The site on this PadR family transcriptional regulator presents two opposite charges to one antibody. An acidic stretch runs along a helix and into a loop, a cluster of basic side chains sits on a strand, and exposed tyrosines offer surface for packing and hydrogen bonds. A binder has to accommodate all of these at once.

Target sequence: MPPQNSAQTALDLLILTLLDRRGPLHGYAIANFIEDLSDEALKVEEGSLYPALHRMEEKGWVAAEWTITGSKRRARQYSITHGGQSQLSAETQRWAGFSLGVARVLQQA

Starting antibody Fv: VH: QVQLKESGPDLVQPSQTLSLTCTVSGFSLIDYNDHWVRQPPGKGLEWVGTLFYDGETDYNSALKSRLSISRDTSKNQVFLKLSSLETEDTAMYYCTRTEFDEDTDADRTYWGQGTSVTVSS VL: DIQMTQTTSSLSASLGDRVTFSCRASQDVRYMLNWYQQKPDGTVKLLIFYSRNLQSGVPSRFSGSGSGTDYSLTIANLEQEDFATYFCQQDKKIPLTFGSGTKLEIK

In silico complex, binder last:
């Protein structure tokens, strides 16, 4: 299988990291955390977020369920699966290598 | 697209019961909660109560003993009844509807234009 | 109950300015924070849901930010229609509660 492009891999990595470290989250909470933790450097649009979550659900990396919030509204909550934890470990290593490679080119060019 | 309009009397006397109707035009194809919110003159917005998608209600604790919220889904109407009126119940009354998107966490919240109610002898 | 505080009751600004509205919650609302616009005729509409997400049809000059207990609404490049009162509201738990509002007035 051809690998995902780096932009999709980056978003997937961020989502899986948040779900692994923070536990289950609603989609807009994921987007808010990414923007806050990156000090607004990364913007996560609804048009990118929900397709990524859907794709990751199809791949078995996240699971989604309806929950009832404290204000008694229904909201879709996402959690990382065992398969998602394996993917997170693998992609973290690939990203570290990729980032180092990019940094070396920028330094040595 | 959903539109809401409040109707009812604009002048009522203390001790009477306020009856307001929220008429919703447009059809909600997804689950929703309906709310009543009021704004006394020169003051902020105050939540009155909510009628949830499952038919349950929850009311502002200060109003709970005098308050009833109900709906007629066949007519797409929401009702507010507030008994034993006091002059402090004078306010602009709004109905609102929050729809829950099945594909995202997005809320779609619609507000009526509001109806002014004065409680005065 | 979660108290919502908007300490500034009014702001004055000119067309084209950038203004920021502040809102503080008495406890963590976990991004469950909405912003509403109330026009002088009493009309209210949702601008921002879940701290920073624009409601459909709201211009991109509106933006939201914040986390935990502290949230902000920013309007860049003010236009005539933006002179109104702005309320925050928490959606974390019942009872739903609103800030007292900040009125934006033309200078």
């Amino acid at each position: 299988m051809p690998p995902q492009n780096s932009a999709q891999t980056a978003l997937d990595l961020l989502i899986l990291t948040l779900l692994d470290r923070r536990g289950p989250l609603h989609g807009y909470a994921i987007a808010n955390f990414i923007e806050d933790l990156s000090d607004e450097a990364l913007k996560v649009e609804e048009g990118s977020l929900y397709p990524a979550l859907h794709r990751m659900e199809e791949k078995g990396w996240v699971a989604a369920e309806w929950t009832i919030t404290g204000s008694k509204r229904r909201a879709r909550q996402y959690s990382i699966t065992h398969g998602g934890q394996s993917q997170l470990s693998a992609e973290t290593q690939r990203w570290a290598g990729f980032s180092l490679g990019v940094a070396r080119v920028l330094q040595q060019a | 697209q959903v539109q809401l309009k409040e109707s009812g009397p604009d002048l009522v006397q203390p001790s009477q019961t306020l009856s307001l109707t929220c008429t919703v035009s447009g059809f909600s194809l997804i689950d929703y909660n309906d709310h009543w919110v009021r704004q006394p003159p020169g003051k902020g917005l105050e939540w009155v109560g909510t009628l949830f998608y499952d038919g349950e209600t929850d009311y502002n604790s200060a109003l709970k003993s005098r308050l009833s919220i109900s709906r007629d889904t066949s007519k797409n109407q929401v009702f507010l009844k507030l008994s034993s009126l006091e002059t402090e119940d004078t306010a602009m009354y709004y109905c609102t509807r929050t729809e829950f998107d099945e594909d995202t966490d997005a809320d779609r919240t619609y507000w009526g234009q509001g109806t002014s109610v004065t409680v005065s002898s | 109950d979660i108290q919502m505080t908007q300490t500034t009751s009014s702001l004055s600004a000119s067309l084209g300015d950038r203004v920021t509205f502040s809102c503080r919650a008495s406890q963590d609302v976990r991004y469950m924070l909405n912003w509403y616009q109330q026009k002088p005729d009493g009309t209210v509409k949702l601008l921002i849901f879940y701290s920073r997400n624009l409601q459909s049809g709201v211009p991109s000059r509106f933006s939201g930010s914040g986390s935990g207990t502290d949230y902000s609404l920013t309007i860049a490049n003010l236009e005539q229609e933006d002179f109104a009162t702005y309320f925050c509201q928490q959606d974390k738990k019942i009872p739903l509660t609103f800030g007292s509002g900040t009125k934006l007035e033309i200078k």

HC and LC mark residues of the antibody's heavy and light chains, numbered sequentially along each chain rather than by an antibody scheme. Every structure and outcome here reflects a computational model's reading of the interface, and none is an experimental measurement.

In the starting model, LC CDR-L1 and CDR-L2 face the helix that carries target Y28, N32, E35 and D36. CDR-L3 meets the loop at target G70 and S71, while the HC loops reach target K72, R73, R74, Y28 and Y50. Each step mutates the parent sequence, meaning the best design up to that point, and is compared with it.

## Step 1: LC K93D

LC K93, in CDR-L3, rests against target G70. Changing it to aspartate is predicted to strengthen binding, and the mutation enters the parent sequence.

LC D93 only grazes target G70 and S71, so direct contacts do not explain the gain. A plausible reason is electrostatic: this target loop leads into K72, R73 and R74, where a nearby negative charge may fit better than a positive one.

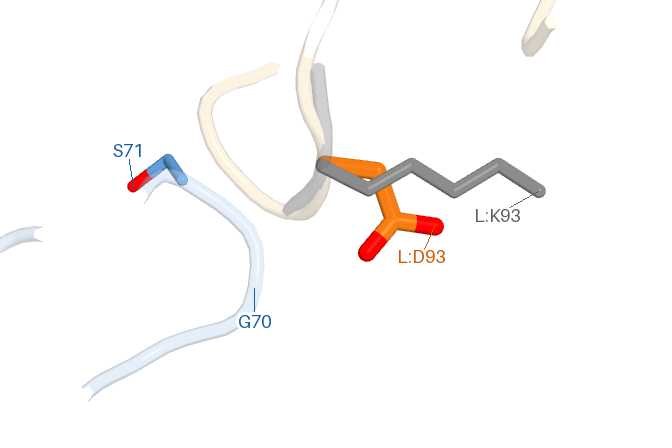
LC K93D beside target G70 and S71, with the old side chain in gray, the new one in orange and target residues in blue. Throughout, dashed lines are the polar contacts of just the one model drawn; some don't hold up in repeat predictions, and the text doesn't count them.

## Step 2: HC T98R + LC N53R

HC T98, in CDR-H3, has no consistent contact with the target, while LC N53, in CDR-L2, lies against target Y28. Together the mutations are expected to enhance affinity, and both are carried forward.

LC R53 stays on target Y28 and adds a salt bridge to E35 and hydrogen bonds to N32 and the V44 backbone. HC R98 touches target R73 despite their like charges. Elsewhere, HC A106 leaves target Y28 and LC R52 loses its hydrogen bond to target N32. The LC arginine looks the more natural fit, but this step cannot divide the credit.

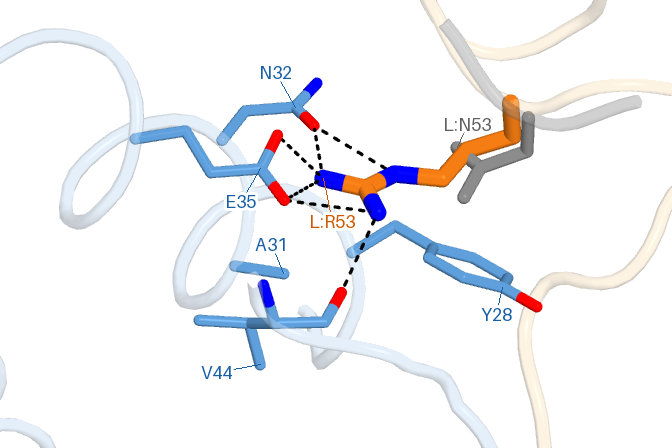
LC N53R with target Y28, N32, E35 and V44.

## Step 3: LC R52N

LC R52, in CDR-L2, lies against target N32 and forms salt bridges with target E35, D36 and E40. The asparagine variant is expected to be a weaker binder, so the arginine stays.

LC N52 makes only a hydrogen bond to target E35. A short, neutral amide probably cannot replace a long cation facing clustered carboxylates.

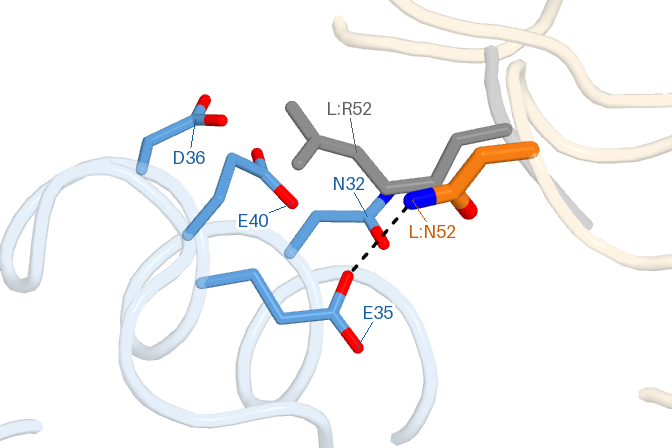
LC R52N with target N32, E35, D36 and E40.

## Step 4: HC F100H

The ring of HC F100, in CDR-H3, sits against target R73. Histidine leaves predicted affinity about the same, and the parent sequence is unchanged.

HC H100 hydrogen bonds to target R73 and the R74 backbone, and also leans on R74. Other contacts shift both ways, with LC R52 regaining a hydrogen bond to target N32 as LC R53 loses its own. The new polar bonds may only repay the cost of taking those groups out of water.

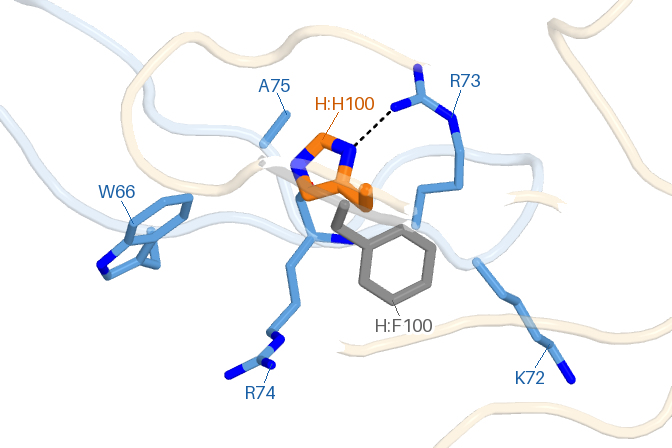
HC F100H with target W66, K72, R73, R74 and A75.

## Step 5: HC F52Y

HC F52, in CDR-H2, presses against target K72, and tyrosine adds a hydroxyl to its ring. This is expected to hurt binding and is not kept.

HC Y52 still contacts target K72, but its hydroxyl finds no partner on the target. HC D105 gains hydrogen bonds to target Y50 and R73, while LC D91 loses its salt bridge to R73. An unsatisfied hydroxyl or that lost charge pair could be responsible.

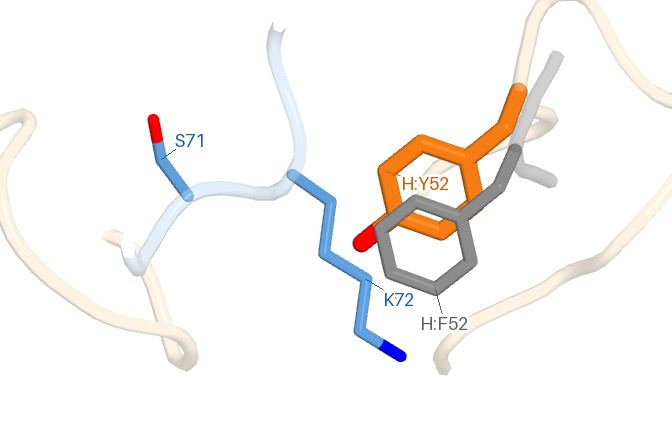
HC F52Y with target S71 and K72.

## Step 6: HC Y53F

The neighboring HC Y53 lies against target R74, and this mutation removes its hydroxyl. No real change in affinity is predicted, so the parent sequence keeps tyrosine.

HC F53 contacts target I68 as well as R74. HC A106 returns to target Y28 and HC D107 pairs with target R73, without net benefit. The hydroxyl appears dispensable in this setting.

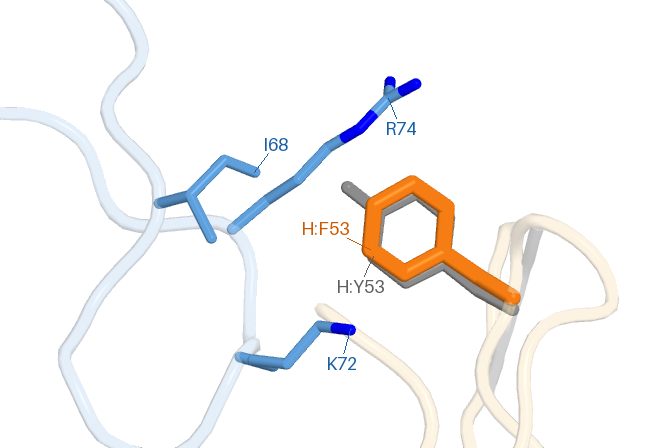
HC Y53F with target I68, K72 and R74.

## Step 7: HC F100D

Aspartate replaces the HC F100 ring that rests on target R73. The variant is expected to bind about as well as the parent sequence and is not adopted.

HC D100 makes only glancing contact with target R73 and R74, with no salt bridge. General attraction to the basic strand may offset the lost packing, or that packing may be worth little.

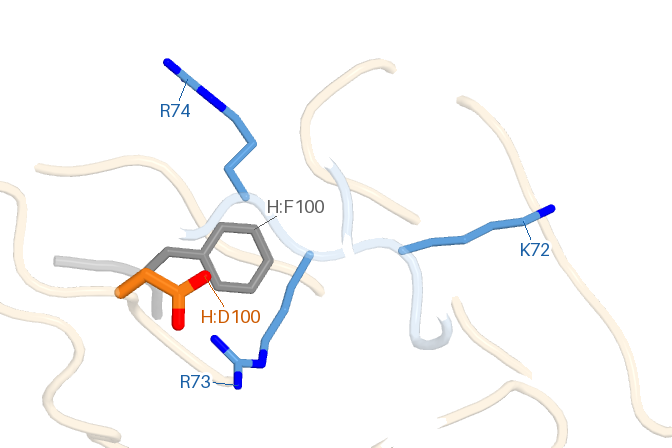
HC F100D with target K72, R73 and R74.

## Step 8: HC F100W

Here the HC F100 ring on target R73 is enlarged to an indole. The mutation is expected neither to help nor to hurt, and phenylalanine remains.

HC W100 covers target R73 and R74 and hydrogen bonds to the R74 backbone. Since histidine, aspartate and tryptophan all fare like phenylalanine, the position seems tolerant, and added contacts there need not improve predicted binding.

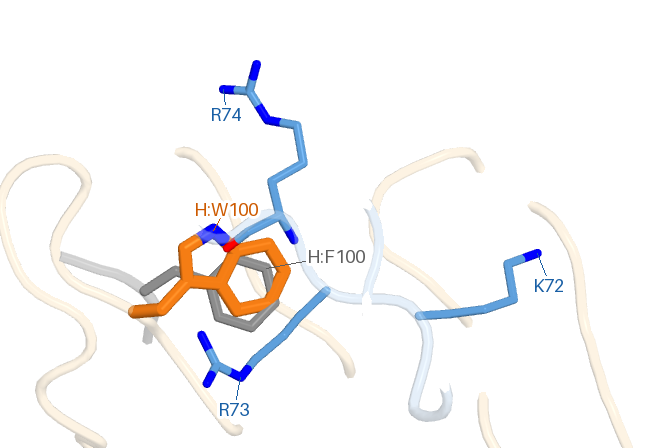
HC F100W with target K72, R73 and R74.

## Step 9: HC D31M + LC Y50R

HC D31, in CDR-H1, forms a salt bridge with target R74. LC Y50, in CDR-L2, lies against target Y28 and A29, and its backbone hydrogen bonds to target N32. The pair is predicted to weaken binding greatly and is dropped.

HC M31 touches target R74 but cannot pair with its charge. LC R50 retains the contacts with target Y28 and N32, yet brings a positive charge close to target R73. Lost attraction and added repulsion at the basic strand are both likely costs, though their shares are unknown.

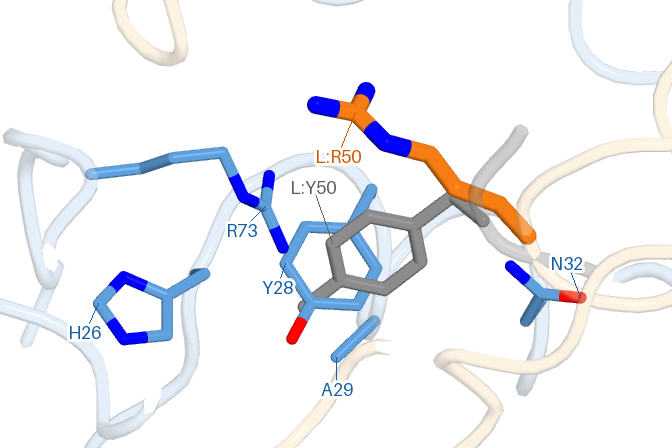
LC Y50R with target Y28, A29, N32 and R73.

## Step 10: LC F49G

LC F49, a framework residue just before CDR-L2, contacts target Y28. Glycine removes its side chain altogether. The variant is expected to be a much stronger binder and becomes the parent sequence.

LC G49 has no stable target contact, but the interface rearranges. HC E102 now lies against target R74 and A75 and forms a salt bridge with R74, while some packing is lost, including HC T104 on target Y50. In this model LC R53 pairs with target E46, and LC Y50 hydrogen bonds to target R73. Removing the ring, or freeing the backbone, may let the antibody settle differently, though the contacts at the mutated position alone do not explain the gain.

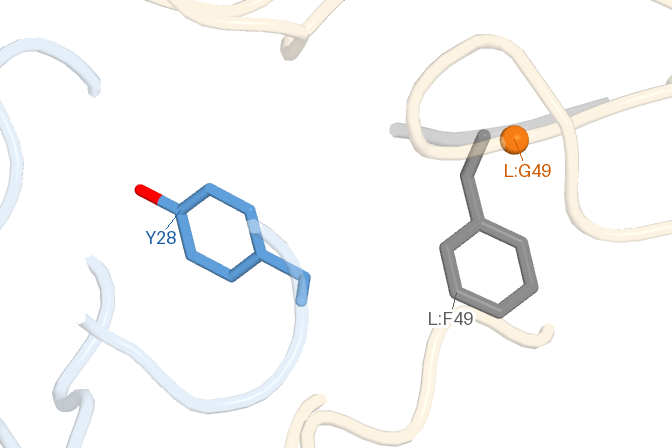
LC F49G with target Y28.

## Step 11: HC D54T + HC E56Y

In CDR-H2, HC D54 forms a salt bridge with target K72, and HC E56 just brushes the same lysine. Replacing both is expected to reduce affinity sharply, so the parent sequence stands.

Neither new residue holds a contact with the target, and HC E102 comes away from target A75 and R76. Removing negative charge beside target K72 is the likely cause, although neither mutation is tested alone.

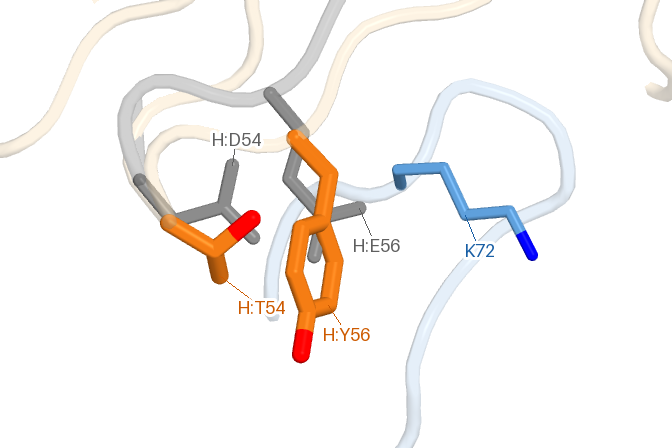
HC D54T + HC E56Y with target K72.

## Step 12: LC R53G

LC R53 lies along target E46, forms a salt bridge with it and hydrogen bonds to target Y50. Glycine here is predicted to weaken binding and is not retained.

LC G53 makes no lasting target contact. Across the interface, HC E102 loses its salt bridge to target R74, while HC T104 and LC Y31 gain some packing. The arginine may both supply a charge pair and help hold the overall arrangement.

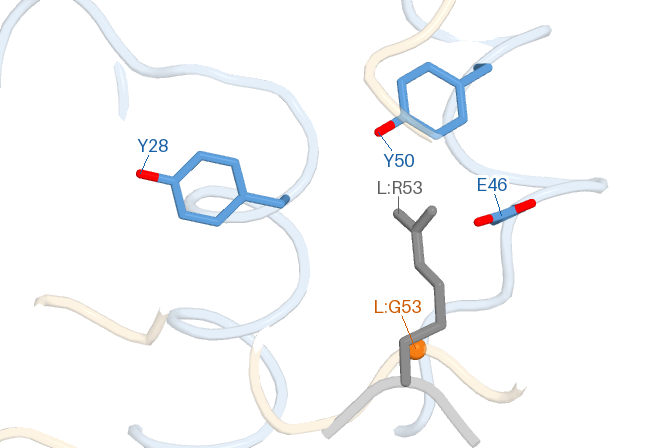
LC R53G with target Y28, E46 and Y50.

## Step 13: LC Y50F + LC R53Y

LC Y50 rests on target Y28 and hydrogen bonds to target R73 and, through its backbone, N32. LC R53 engages target E46 and Y50. With both mutated, the antibody is expected to be a much weaker binder, and neither change is kept.

LC F50 touches target Y28 and R73 and retains the backbone bond, but has no hydroxyl to offer R73. LC Y53 lies against target Y28 and A31 instead of E46, and HC E102 again parts from target R74. Aromatic packing seems a poor substitute for these polar links, though the loss cannot be assigned to either mutation.

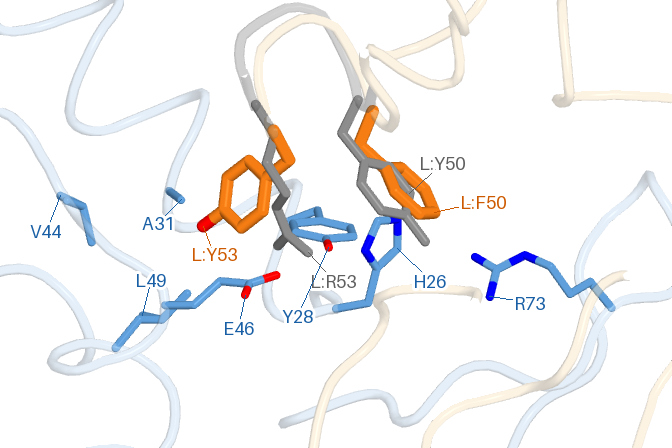
LC Y50F + LC R53Y with target Y28, A31, E46 and R73.

## Step 14: LC Y50G

This mutation removes the LC Y50 side chain that spans target Y28 and R73. A large drop in affinity is predicted, and tyrosine stays.

Only the backbone hydrogen bond to target N32 survives at LC G50, and HC E102 loses its packing along target R74, A75 and R76. The tyrosine probably matters because it connects the helical and basic parts of the site, using its ring for one and its hydroxyl for the other.

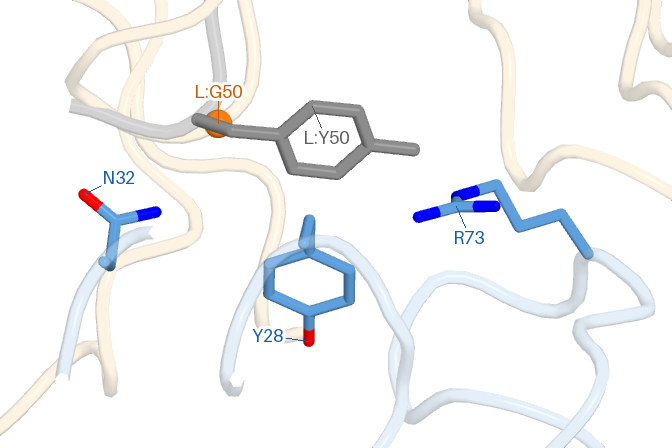
LC Y50G with target Y28, N32 and R73.

## Step 15: LC R53K

Lysine preserves the charge of LC R53, which pairs with target E46 and hydrogen bonds to target Y50. The exchange is expected to hurt binding, so arginine remains.

LC K53 still touches target E46 but makes neither polar interaction. Together with the glycine result, this suggests that the position benefits from the reach and branched hydrogen bonding of a guanidinium group, beyond positive charge alone.

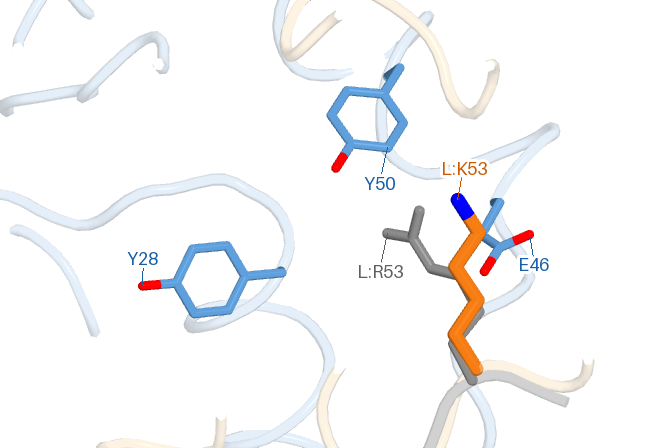
LC R53K with target Y28, E46 and Y50.

## Step 16: HC E56Y + HC R98W

HC E56 lightly touches target K72, and HC R98 sits against the like-charged target R73. The double mutation is expected to reduce affinity and is set aside.

HC Y56 now contacts target R73, and HC W98 contacts target S71. HC D31 loses its salt bridge to target R74, and HC N33 moves its hydrogen bond from the backbone of target K72 to that of S71. The bulky rings may shift the HC loops enough to outweigh any relief of repulsion, but their separate effects are unresolved.

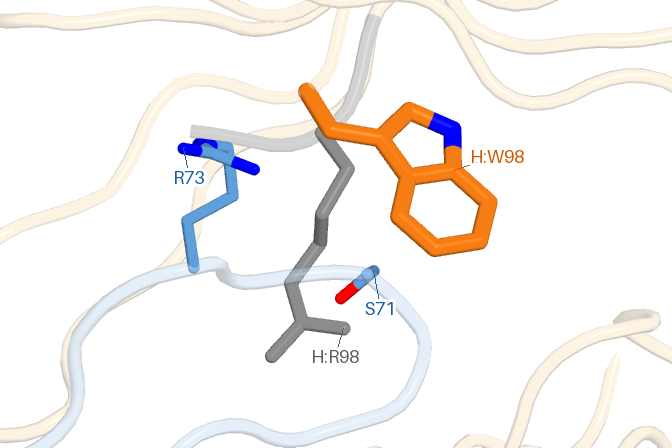
HC R98W with target S71 and R73.

## The resulting design

The best design comes from step 10 and carries HC T98R + LC F49G + LC N53R + LC K93D. It is expected to be a much stronger binder than the starting antibody, and its interface is modelled with confidence.

Final sequence: VH: QVQLKESGPDLVQPSQTLSLTCTVSGFSLIDYNDHWVRQPPGKGLEWVGTLFYDGETDYNSALKSRLSISRDTSKNQVFLKLSSLETEDTAMYYCTRREFDEDTDADRTYWGQGTSVTVSS VL: DIQMTQTTSSLSASLGDRVTFSCRASQDVRYMLNWYQQKPDGTVKLLIGYSRRLQSGVPSRFSGSGSGTDYSLTIANLEQEDFATYFCQQDKDIPLTFGSGTKLEIK

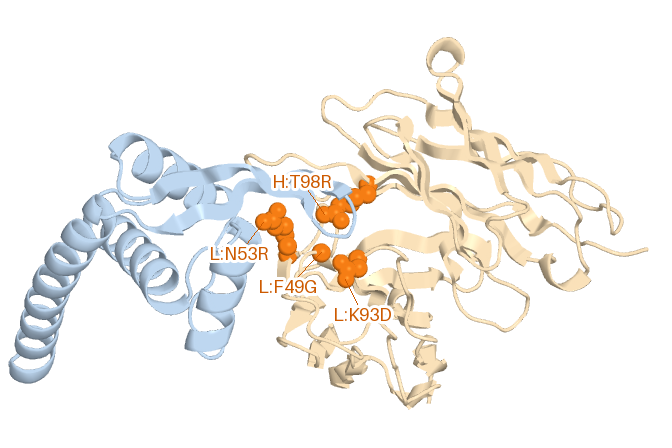
The whole final complex, with the target in pale blue, the antibody in pale orange and the side chains that differ from the start as orange spheres.

## What this target favors

The predictions favor arginines opposite the target's acids: LC R52 at target D36 and E40, and LC R53 at target E46 and Y50, where even lysine falls short. Beside them, they favor tyrosine at LC 50 to span target Y28 and R73, and glycine over phenylalanine at LC 49.

Opposite the basic strand, the favored design places carboxylates: HC D54 at target K72, LC D91 at target R73, HC D31 and E102 at target R74, and HC D103 at target R76. Support for these comes from modelled contacts and, for HC D31 and D54, double mutations. Aspartate is also preferred to lysine at LC 93, near the CDR-L3 backbone bonds to target G70 and S71. HC R98 is an exception to the charge pattern, and its own contribution is never isolated.

HC 100 tolerates varied side chains and HC 53 can lose its hydroxyl, at least before LC F49G is introduced. The predictions argue against adding a hydroxyl to HC F52, stripping the LC Y50 side chain, shortening either CDR-L2 arginine, or trading charge pairs for neutral packing.